The site on the flagellar protein FlgN posed a problem of mixed chemistry. Its largely helical surface set hydrophobic side chains among lysines and acidic residues, so a binder had to cover nonpolar surface while accommodating charges of both signs.

Target sequence: MNTKLGKILAEISAGELIDKITILEIKKVKITSKDKLIEIEKELLSLNKTMKDFISDDSKIAKFISDLKNINLKLWDIEDGKRMAEKNNDFSKKFIELARNVYKFNDERAKIKLAINNTLGSNIKEVKSYE

Starting nanobody: QVQLVESGGGLVQAGGSLRLSCAASRRWVLLFPTAWFRQAPGKEREFVAKIEWDGKTTTYGDSVKGRFTISRDNAEYLVYLQMDSLKPEDTAVYYCAALGAGRGLNEPEGYYYWGQGTQVTVSS

Predicted structure:
Amino acid sequence: MNTKLGKILAEISAGELIDKITILEIKKVKITSKDKLIEIEKELLSLNKTMKDFISDDSKIAKFISDLKNINLKLWDIEDGKRMAEKNNDFSKKFIELARNVYKFNDERAKIKLAINNTLGSNIKEVKSYE
Amino acid sequence: QVQLVESGGGLVQAGGSLRLSCAASRRWVLLFPTAWFRQAPGKEREFVAKIEWDGKTTTYGDSVKGRFTISRDNAEYLVYLQMDSLKPEDTAVYYCAALGAGRGLNEPEGYYYWGQGTQVTVSS
Repeated sequence: MNTKLGKILAEISAGELIDKITILEIKKVKITSKDKLIEIEKELLSLNKTMKDFISDDSKIAKFISDLKNINLKLWDIEDGKRMAEKNNDFSKKFIELARNVYKFNDERAKIKLAINNTLGSNIKEVKSYE
Repeated sequence: QVQLVESGGGLVQAGGSLRLSCAASRRWVLLFPTAWFRQAPGKEREFVAKIEWDGKTTTYGDSVKGRFTISRDNAEYLVYLQMDSLKPEDTAVYYCAALGAGRGLNEPEGYYYWGQGTQVTVSS
């Protein structure tokens, strides 16, 4: 009997799709592990097909994608900084600043994703509990 | 339907330079990993250069390293291939490919969008 799991399909918003792709693109250039890069590429090929099939052109979308890229790069750098501080047992004022900036940039990321959803008329629009 | 359009091809003497550009009907497409491939008559498509999402991480085929430079203009949503020190062996149709997930050289299957190509002819 073949027990291989097939594709799992779930409807997500346009903002969530684009966000996932930007994060994977950052991982692709930052991560050096061959095994991890194989999985990243497999996921990108799948998500890029969805992007191709469903994401229309709009004058604002290129700007939102660029903004998401920048926010996710900042969050990546903050996470690296927090991991280094943890490794060195260094929880100074700089660590607290990094932790506070996580909230700031996650709020901005959520705003950009919502803007994408509204601009494209996404069928799904994910809700945050504190908004 | 996304269209990629290459421009800047033509006839040039050996040792000369050309700059190719790639534009997309959907501007966001060229914010994603973009590559140049080329194909000479009777040969398989050859990887030339790739620029990653960050606009900084680049990869080149061995035959063009040091002579060709790929770059992205984020303000104009264009990708360029600067070709210097051209040789007759560089004669080919040059294709822009976009929305890629592929790693390394000679992975055209990872690109979802392709242009129709622009001819570059290098005479001696």

Residues are numbered sequentially along each chain, not by an antibody scheme. All structures and binding outcomes were computed from models rather than measured.

## Variant 1: R27Q

The binder's Arg27, in CDR1, only grazed target Asp57 and Ser59. The binder with R27Q was predicted to fall far below the running best, then the starting design. No reliable pose emerged. Losing a positive charge near Asp57 may have mattered, although such faint contacts hardly explained the drop.

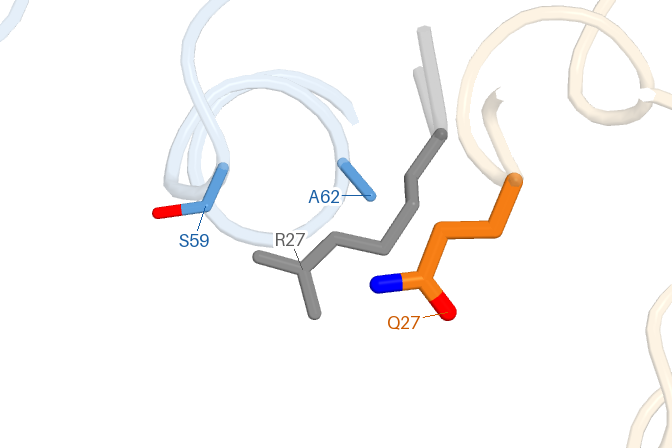
R27Q near target Ser59 and Ala62, with the old side chain gray, the new one orange and target residues blue. Throughout, dashed lines are the polar contacts of just the one model drawn; the text follows the consensus of the predictions, so the two can differ.

## Variant 2: G104R

The binder's Gly104, in CDR3, had no lasting contact with the target. For the G104R variant, predicted binding improved, and it became the running best. Arg104 made no lasting contact either, while binder Arg103 approached the like-charged target Lys42, and binder Ala101 and Tyr112 lost contacts. The contacts did not explain the gain; replacing a flexible glycine may have reshaped the loop.

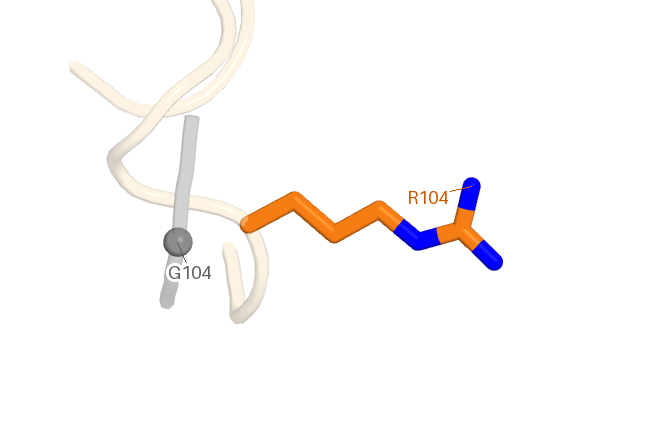
G104R, with the old binder laid onto the new pose and no target residue close enough to draw.

## Variant 3: P33I

The binder's Pro33, in CDR1, rested against target Glu25. The P33I variant looked like a much worse binder in the model, and its placement was uncertain. A β-branched side chain may have fitted this part of the loop poorly.

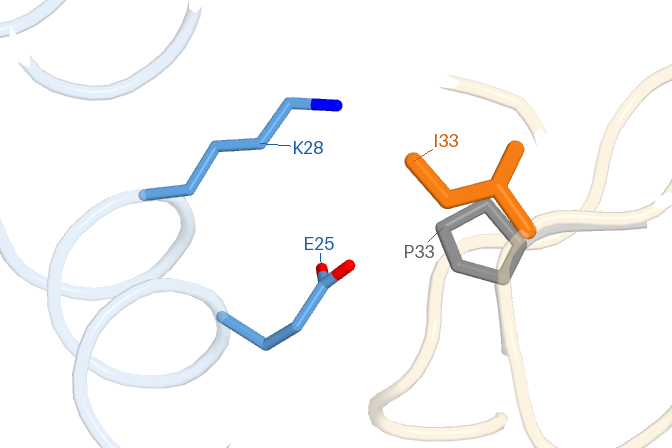
P33I beside target Glu25 and Lys28.

## Variant 4: Y112D

The binder's Tyr112, in CDR3, lay across target Asn48, Lys49 and Lys52. Once Y112D was in the sequence, predicted affinity was lower. Asp112 formed a salt bridge with Lys52 but left the other two residues, and binder Leu99 and Gly100 lost hold of Asn48. An ion pair apparently could not replace the ring's broad coverage.

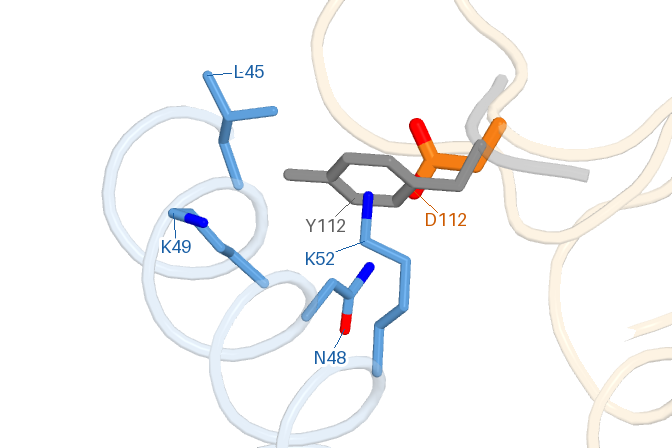
Y112D among target Leu45, Asn48, Lys49 and Lys52.

## Variant 5: T34M

The binder's Thr34, in CDR1, made no consistent target contact. Computed against the running best, T34M was strongly negative for binding. No credible complex was obtained, leaving the cause open; the longer methionine might have disturbed the nanobody's own packing.

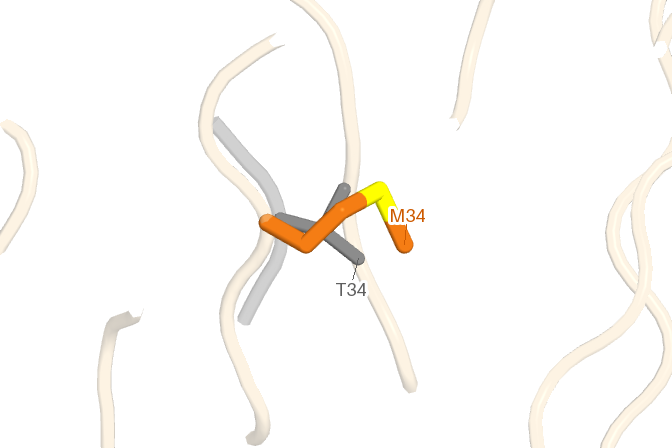
T34M, with no target residue close enough to draw.

## Variant 6: Y113L

The binder's Tyr113, in CDR3, leaned on target Lys52. In comparison to the running best, the binder carrying Y113L showed a large predicted loss of affinity. Its pose was unresolved. An aromatic face can cradle a lysine's hydrocarbon chain and attract its charge, which leucine probably did less well.

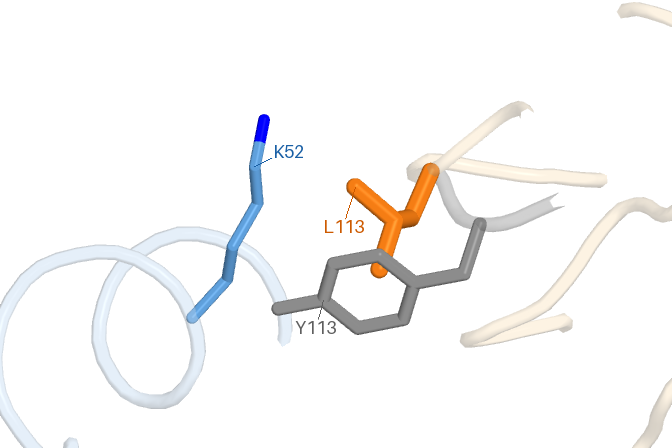
Y113L next to target Lys52.

## Variant 7: W28G, F32W, L99F

The binder's Trp28 covered target Met51, Ile55, Ile61, Ala62 and Ile65. Binder Phe32 touched Ile21 and Met51, and binder Leu99 touched Asn48 and Lys52. The binder with all three mutations was predicted to underperform the running best badly, and had no dependable pose. Removing the large indole from a hydrophobic patch was a plausible cause, but the two enlarged side chains could also have contributed.

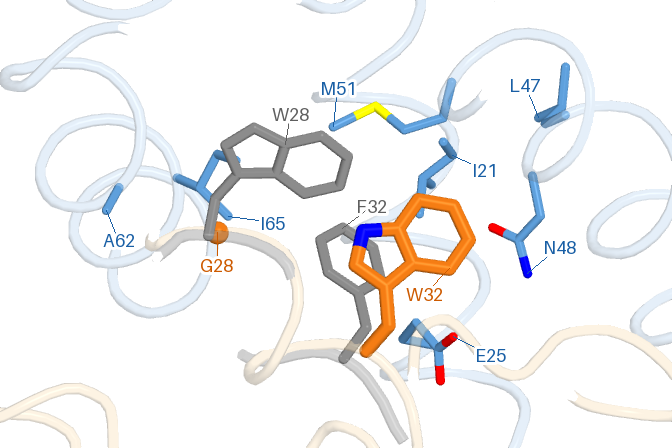
F32W and W28G, laid onto the earlier design's pose, near target Ile21, Met51, Ala62 and Ile65.

## Variant 8: R26K, A101Y, Y112L

The binder's Arg26 hydrogen-bonded to the backbone of target Ile55 and touched Asp57. Binder Ala101 brushed target Leu45, and binder Tyr112 spanned Asn48, Lys49 and Lys52. For this variant, predicted binding deteriorated sharply. Lys26 bonded to the target backbone at Lys52 and Ile55, and Tyr101 met Leu45, but Leu112 kept only Asn48. The new contacts may not have offset the missing ring, though this variant alone could not assign blame.

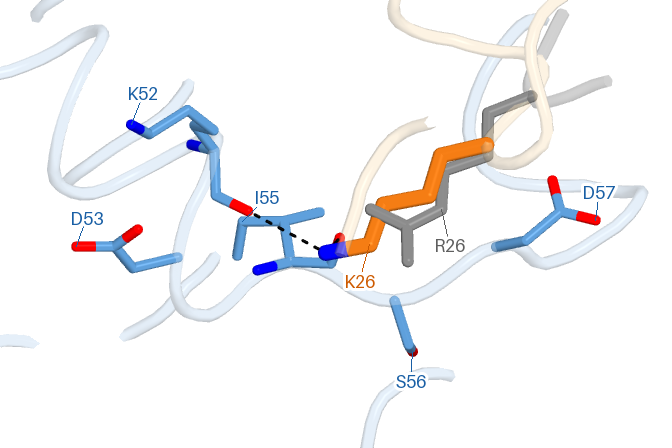
R26K beside target Lys52, Ile55, Ser56 and Asp57.

## Variant 9: L99N

The binder's Leu99, in CDR3, sat against target Asn48 and Lys52. The L99N variant looked like a far weaker binder computationally, with no settled pose. Although both neighbors were polar, leucine probably packed against their carbon atoms, a role ill suited to an amide.

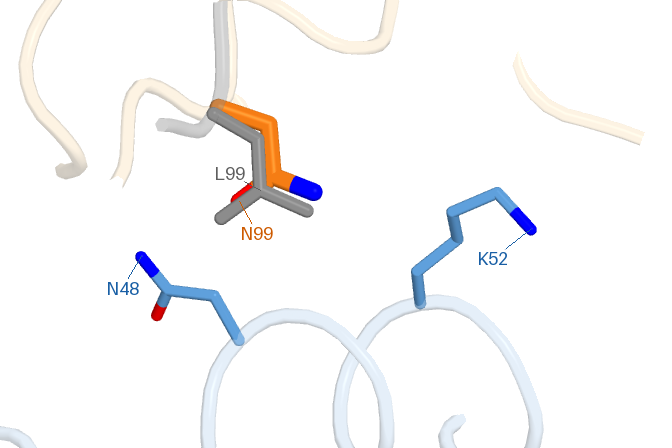
L99N, laid onto the earlier design's pose, near target Asn48 and Lys52.

## Variant 10: Y112T

The binder's Tyr112 still covered target Asn48, Lys49 and Lys52. With Y112T in the sequence, expected affinity was much lower, and the binder could not be placed reliably. Threonine retained a hydroxyl but presumably lacked both the ring's reach and aspartate's compensating charge.

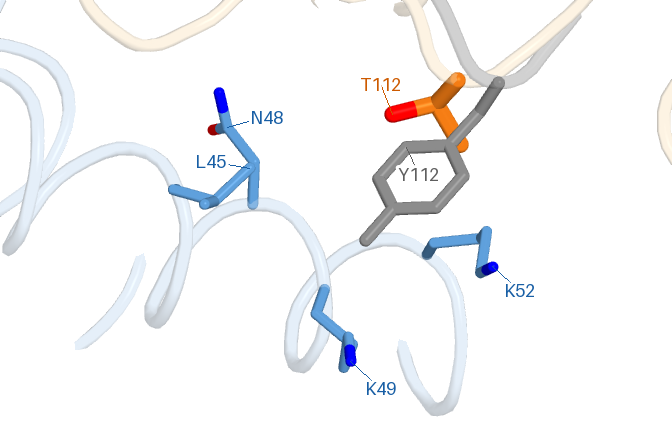
Y112T facing target Leu45, Asn48, Lys49 and Lys52.

## Variant 11: L99I, R103I, Y113R

In the binder's CDR3, Leu99 touched target Asn48 and Lys52, Arg103 lay near target Lys42, and Tyr113 met Lys52. The computed outcome for these mutations was heavily negative for binding, without a trustworthy pose. They removed one possible charge repulsion but risked another at Lys52, and their separate effects remained unknown.

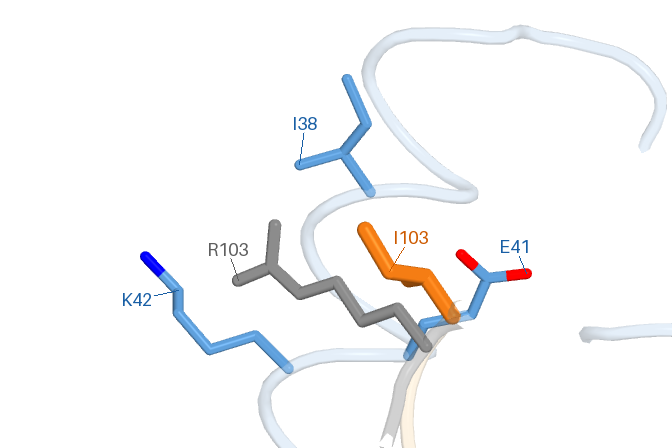
R103I, laid onto the earlier design's pose, near target Ile38, Glu41 and Lys42.

## Variant 12: F32L, D54S, Y112L

The binder's Phe32 contacted target Ile21 and Met51, its CDR2 residue Asp54 touched Val29, and its Tyr112 covered Asn48, Lys49 and Lys52. Relative to the running best, this variant showed a steep loss of modelled affinity. No convincing pose was found. Shrinking side chains in all three loops may have removed too much packing.

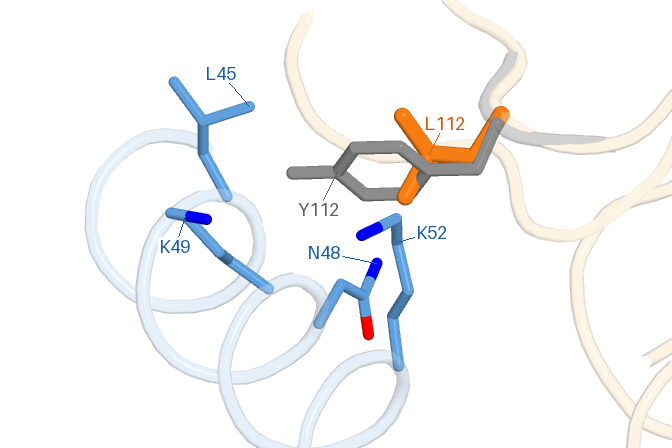
Y112L, laid onto the earlier design's pose, near target Leu45, Asn48, Lys49 and Lys52.

## Variant 13: N106R

The binder's Asn106, in CDR3, had no regular partner on the target. The binder with N106R was predicted to underperform the running best. Arg106 found no partner either. Binder Ala101 gained contact with target Leu45 and binder Arg103 left target Lys42, but neither shift accounted for the loss.

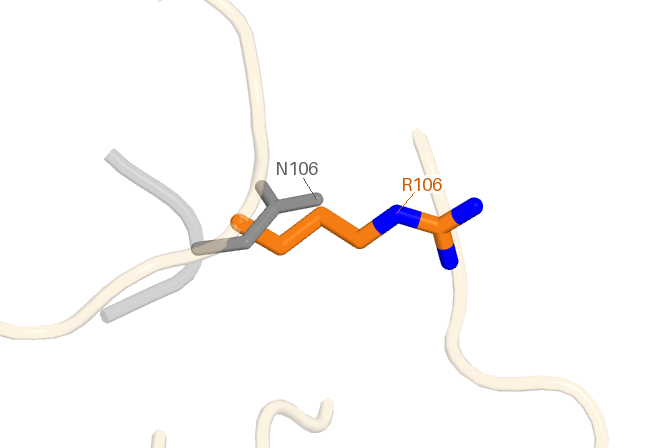
N106R, with no target residue near enough to show.

## Variant 14: D54S

The binder's Asp54 rested on target Val29. For the D54S variant, computed binding deteriorated greatly. Ser54 only skimmed target Val29 and Lys69. Aspartate probably offered both a closer fit and a useful negative charge near the target's lysines. This mutation could by itself have accounted for variant 12.

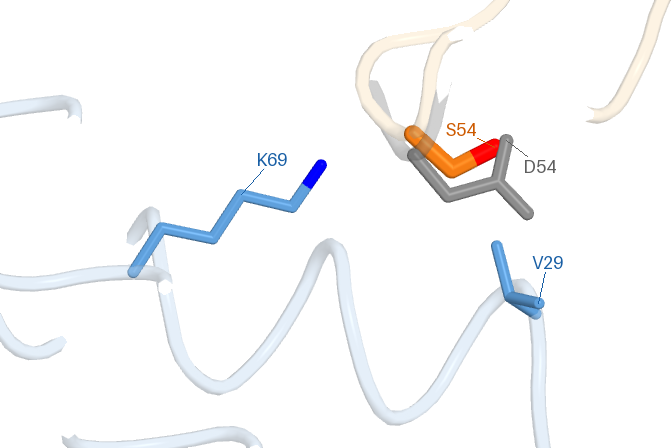
D54S near target Val29 and Lys69.

## Variant 15: Y112L

The binder's Tyr112, lying over target Asn48, Lys49 and Lys52, was now changed to leucine alone. The Y112L variant looked like a much poorer binder in the prediction. Leu112 retained Asn48 and Lys49 but lost Lys52, suggesting that hydrophobicity could not substitute for the ring's reach. This mutation may therefore also have hurt variants 8 and 12.

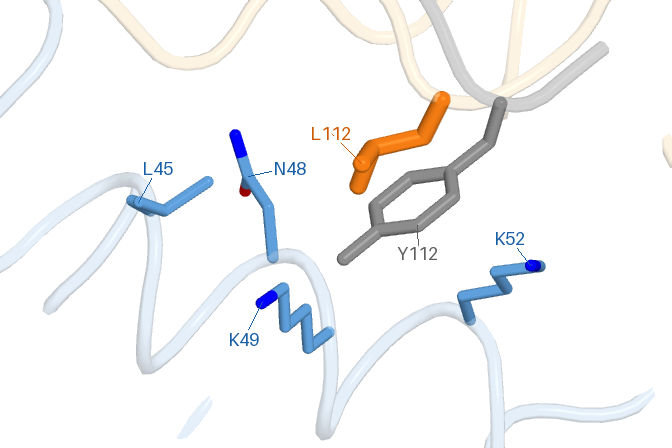
Y112L against target Leu45, Asn48, Lys49 and Lys52.

## Variant 16: W28E, L99S, Y112D

The binder's Trp28 occupied the hydrophobic patch around target Met51 and Ile65, while its Leu99 and Tyr112 shared target Asn48 and Lys52. Once all three mutations were present, predicted affinity was far lower, and no pose was well supported. Y112D had already been unfavorable alone, and placing glutamate against nonpolar surface and shortening Leu99 probably added to the cost.

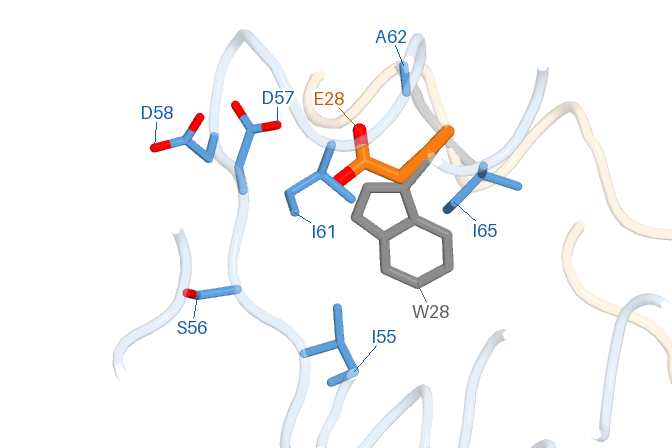
W28E, laid onto the earlier design's pose, near target Ile55, Asp57, Ile61, Ala62 and Ile65.

## Variant 17: R26W, P33L, Y113W

The binder's Arg26 contacted target Asp57 and the Ile55 backbone, its Pro33 touched Glu25, and its Tyr113 touched Lys52. Computed against the running best, the combination was positive for binding and was carried forward alongside G104R. Trp26 gave up the backbone hydrogen bond but lay against target Ser56 and Asp57. Leu33 grazed target Lys28, and Trp113 stayed on Lys52. Broader aromatic surfaces may have helped, but no mutation could be credited separately. Unlike isoleucine earlier, leucine at position 33 was tolerated, at least in this company.

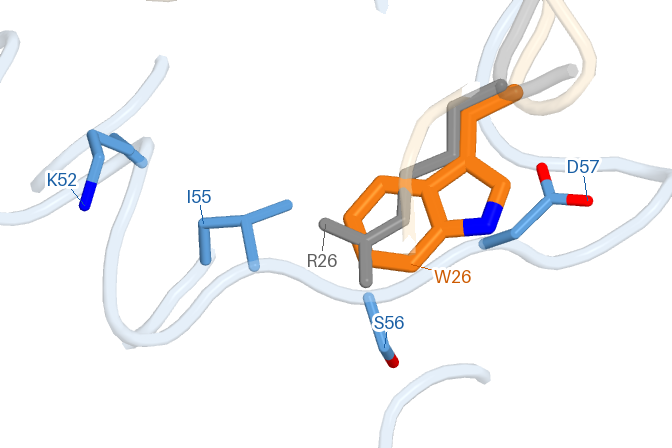
R26W beside target Lys52, Ile55, Ser56 and Asp57.

## Variant 18: G102M

The binder's Gly102, in CDR3, made only glancing contact with target Leu45. Compared with the running best, the binder carrying G102M showed a predicted gain in affinity and was kept. Met102 packed against target Glu41, while binder Ala101 gained contacts with target Leu44 and Leu45 and a backbone hydrogen bond to Lys28. Binder Phe32 and Trp53 lost some contacts, but firmer seating of CDR3 probably outweighed them.

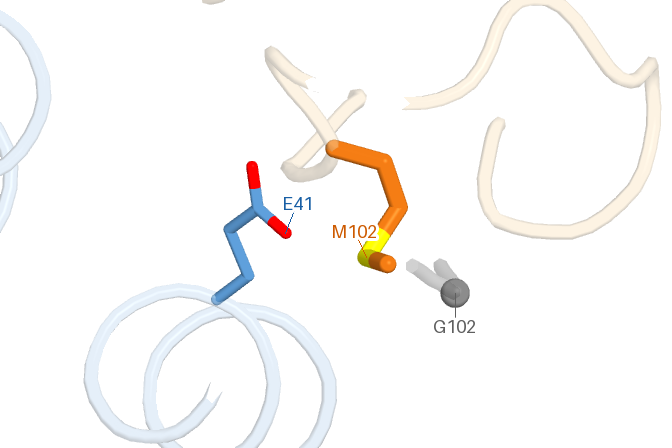
G102M at target Glu41, with the old binder laid onto the new pose.

## What the predictions favored

The best design overall carried R26W, P33L, G102M, G104R and Y113W. It was predicted to bind far better than the start, with a confidently modelled interface.

Final sequence: QVQLVESGGGLVQAGGSLRLSCAASWRWVLLFLTAWFRQAPGKEREFVAKIEWDGKTTTYGDSVKGRFTISRDNAEYLVYLQMDSLKPEDTAVYYCAALGAMRRLNEPEGYYWWGQGTQVTVSS

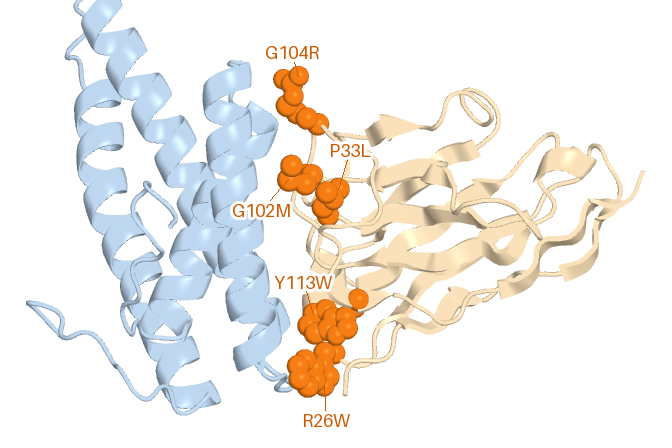
The final complex, with the target pale blue, the binder pale orange and side chains differing from the start as orange spheres.

The predictions favored aromatic coverage of two regions. Binder Trp28 and Phe32 covered the hydrophobic patch around target Met51, flanked by Trp26, although their individual contributions were never isolated. Around target Asn48, Lys49 and Lys52, the preferred binder side chains were tyrosine at 112, leucine at 99 and an aromatic at 113.

Longer side chains were favored over glycine at binder positions 102 and 104. In the final model, Met102 and Arg104 both reached target Glu41, and Arg104 also lay along Leu37 and the like-charged Lys34. Binder Arg27, Thr34 and Asp54 were best retained despite their sparse contacts.

The predictions argued against isoleucine at binder position 33, arginine at 106, and above all trading the packing residues at 99, 112 and 113 for smaller or more polar ones, even where a salt bridge came in exchange.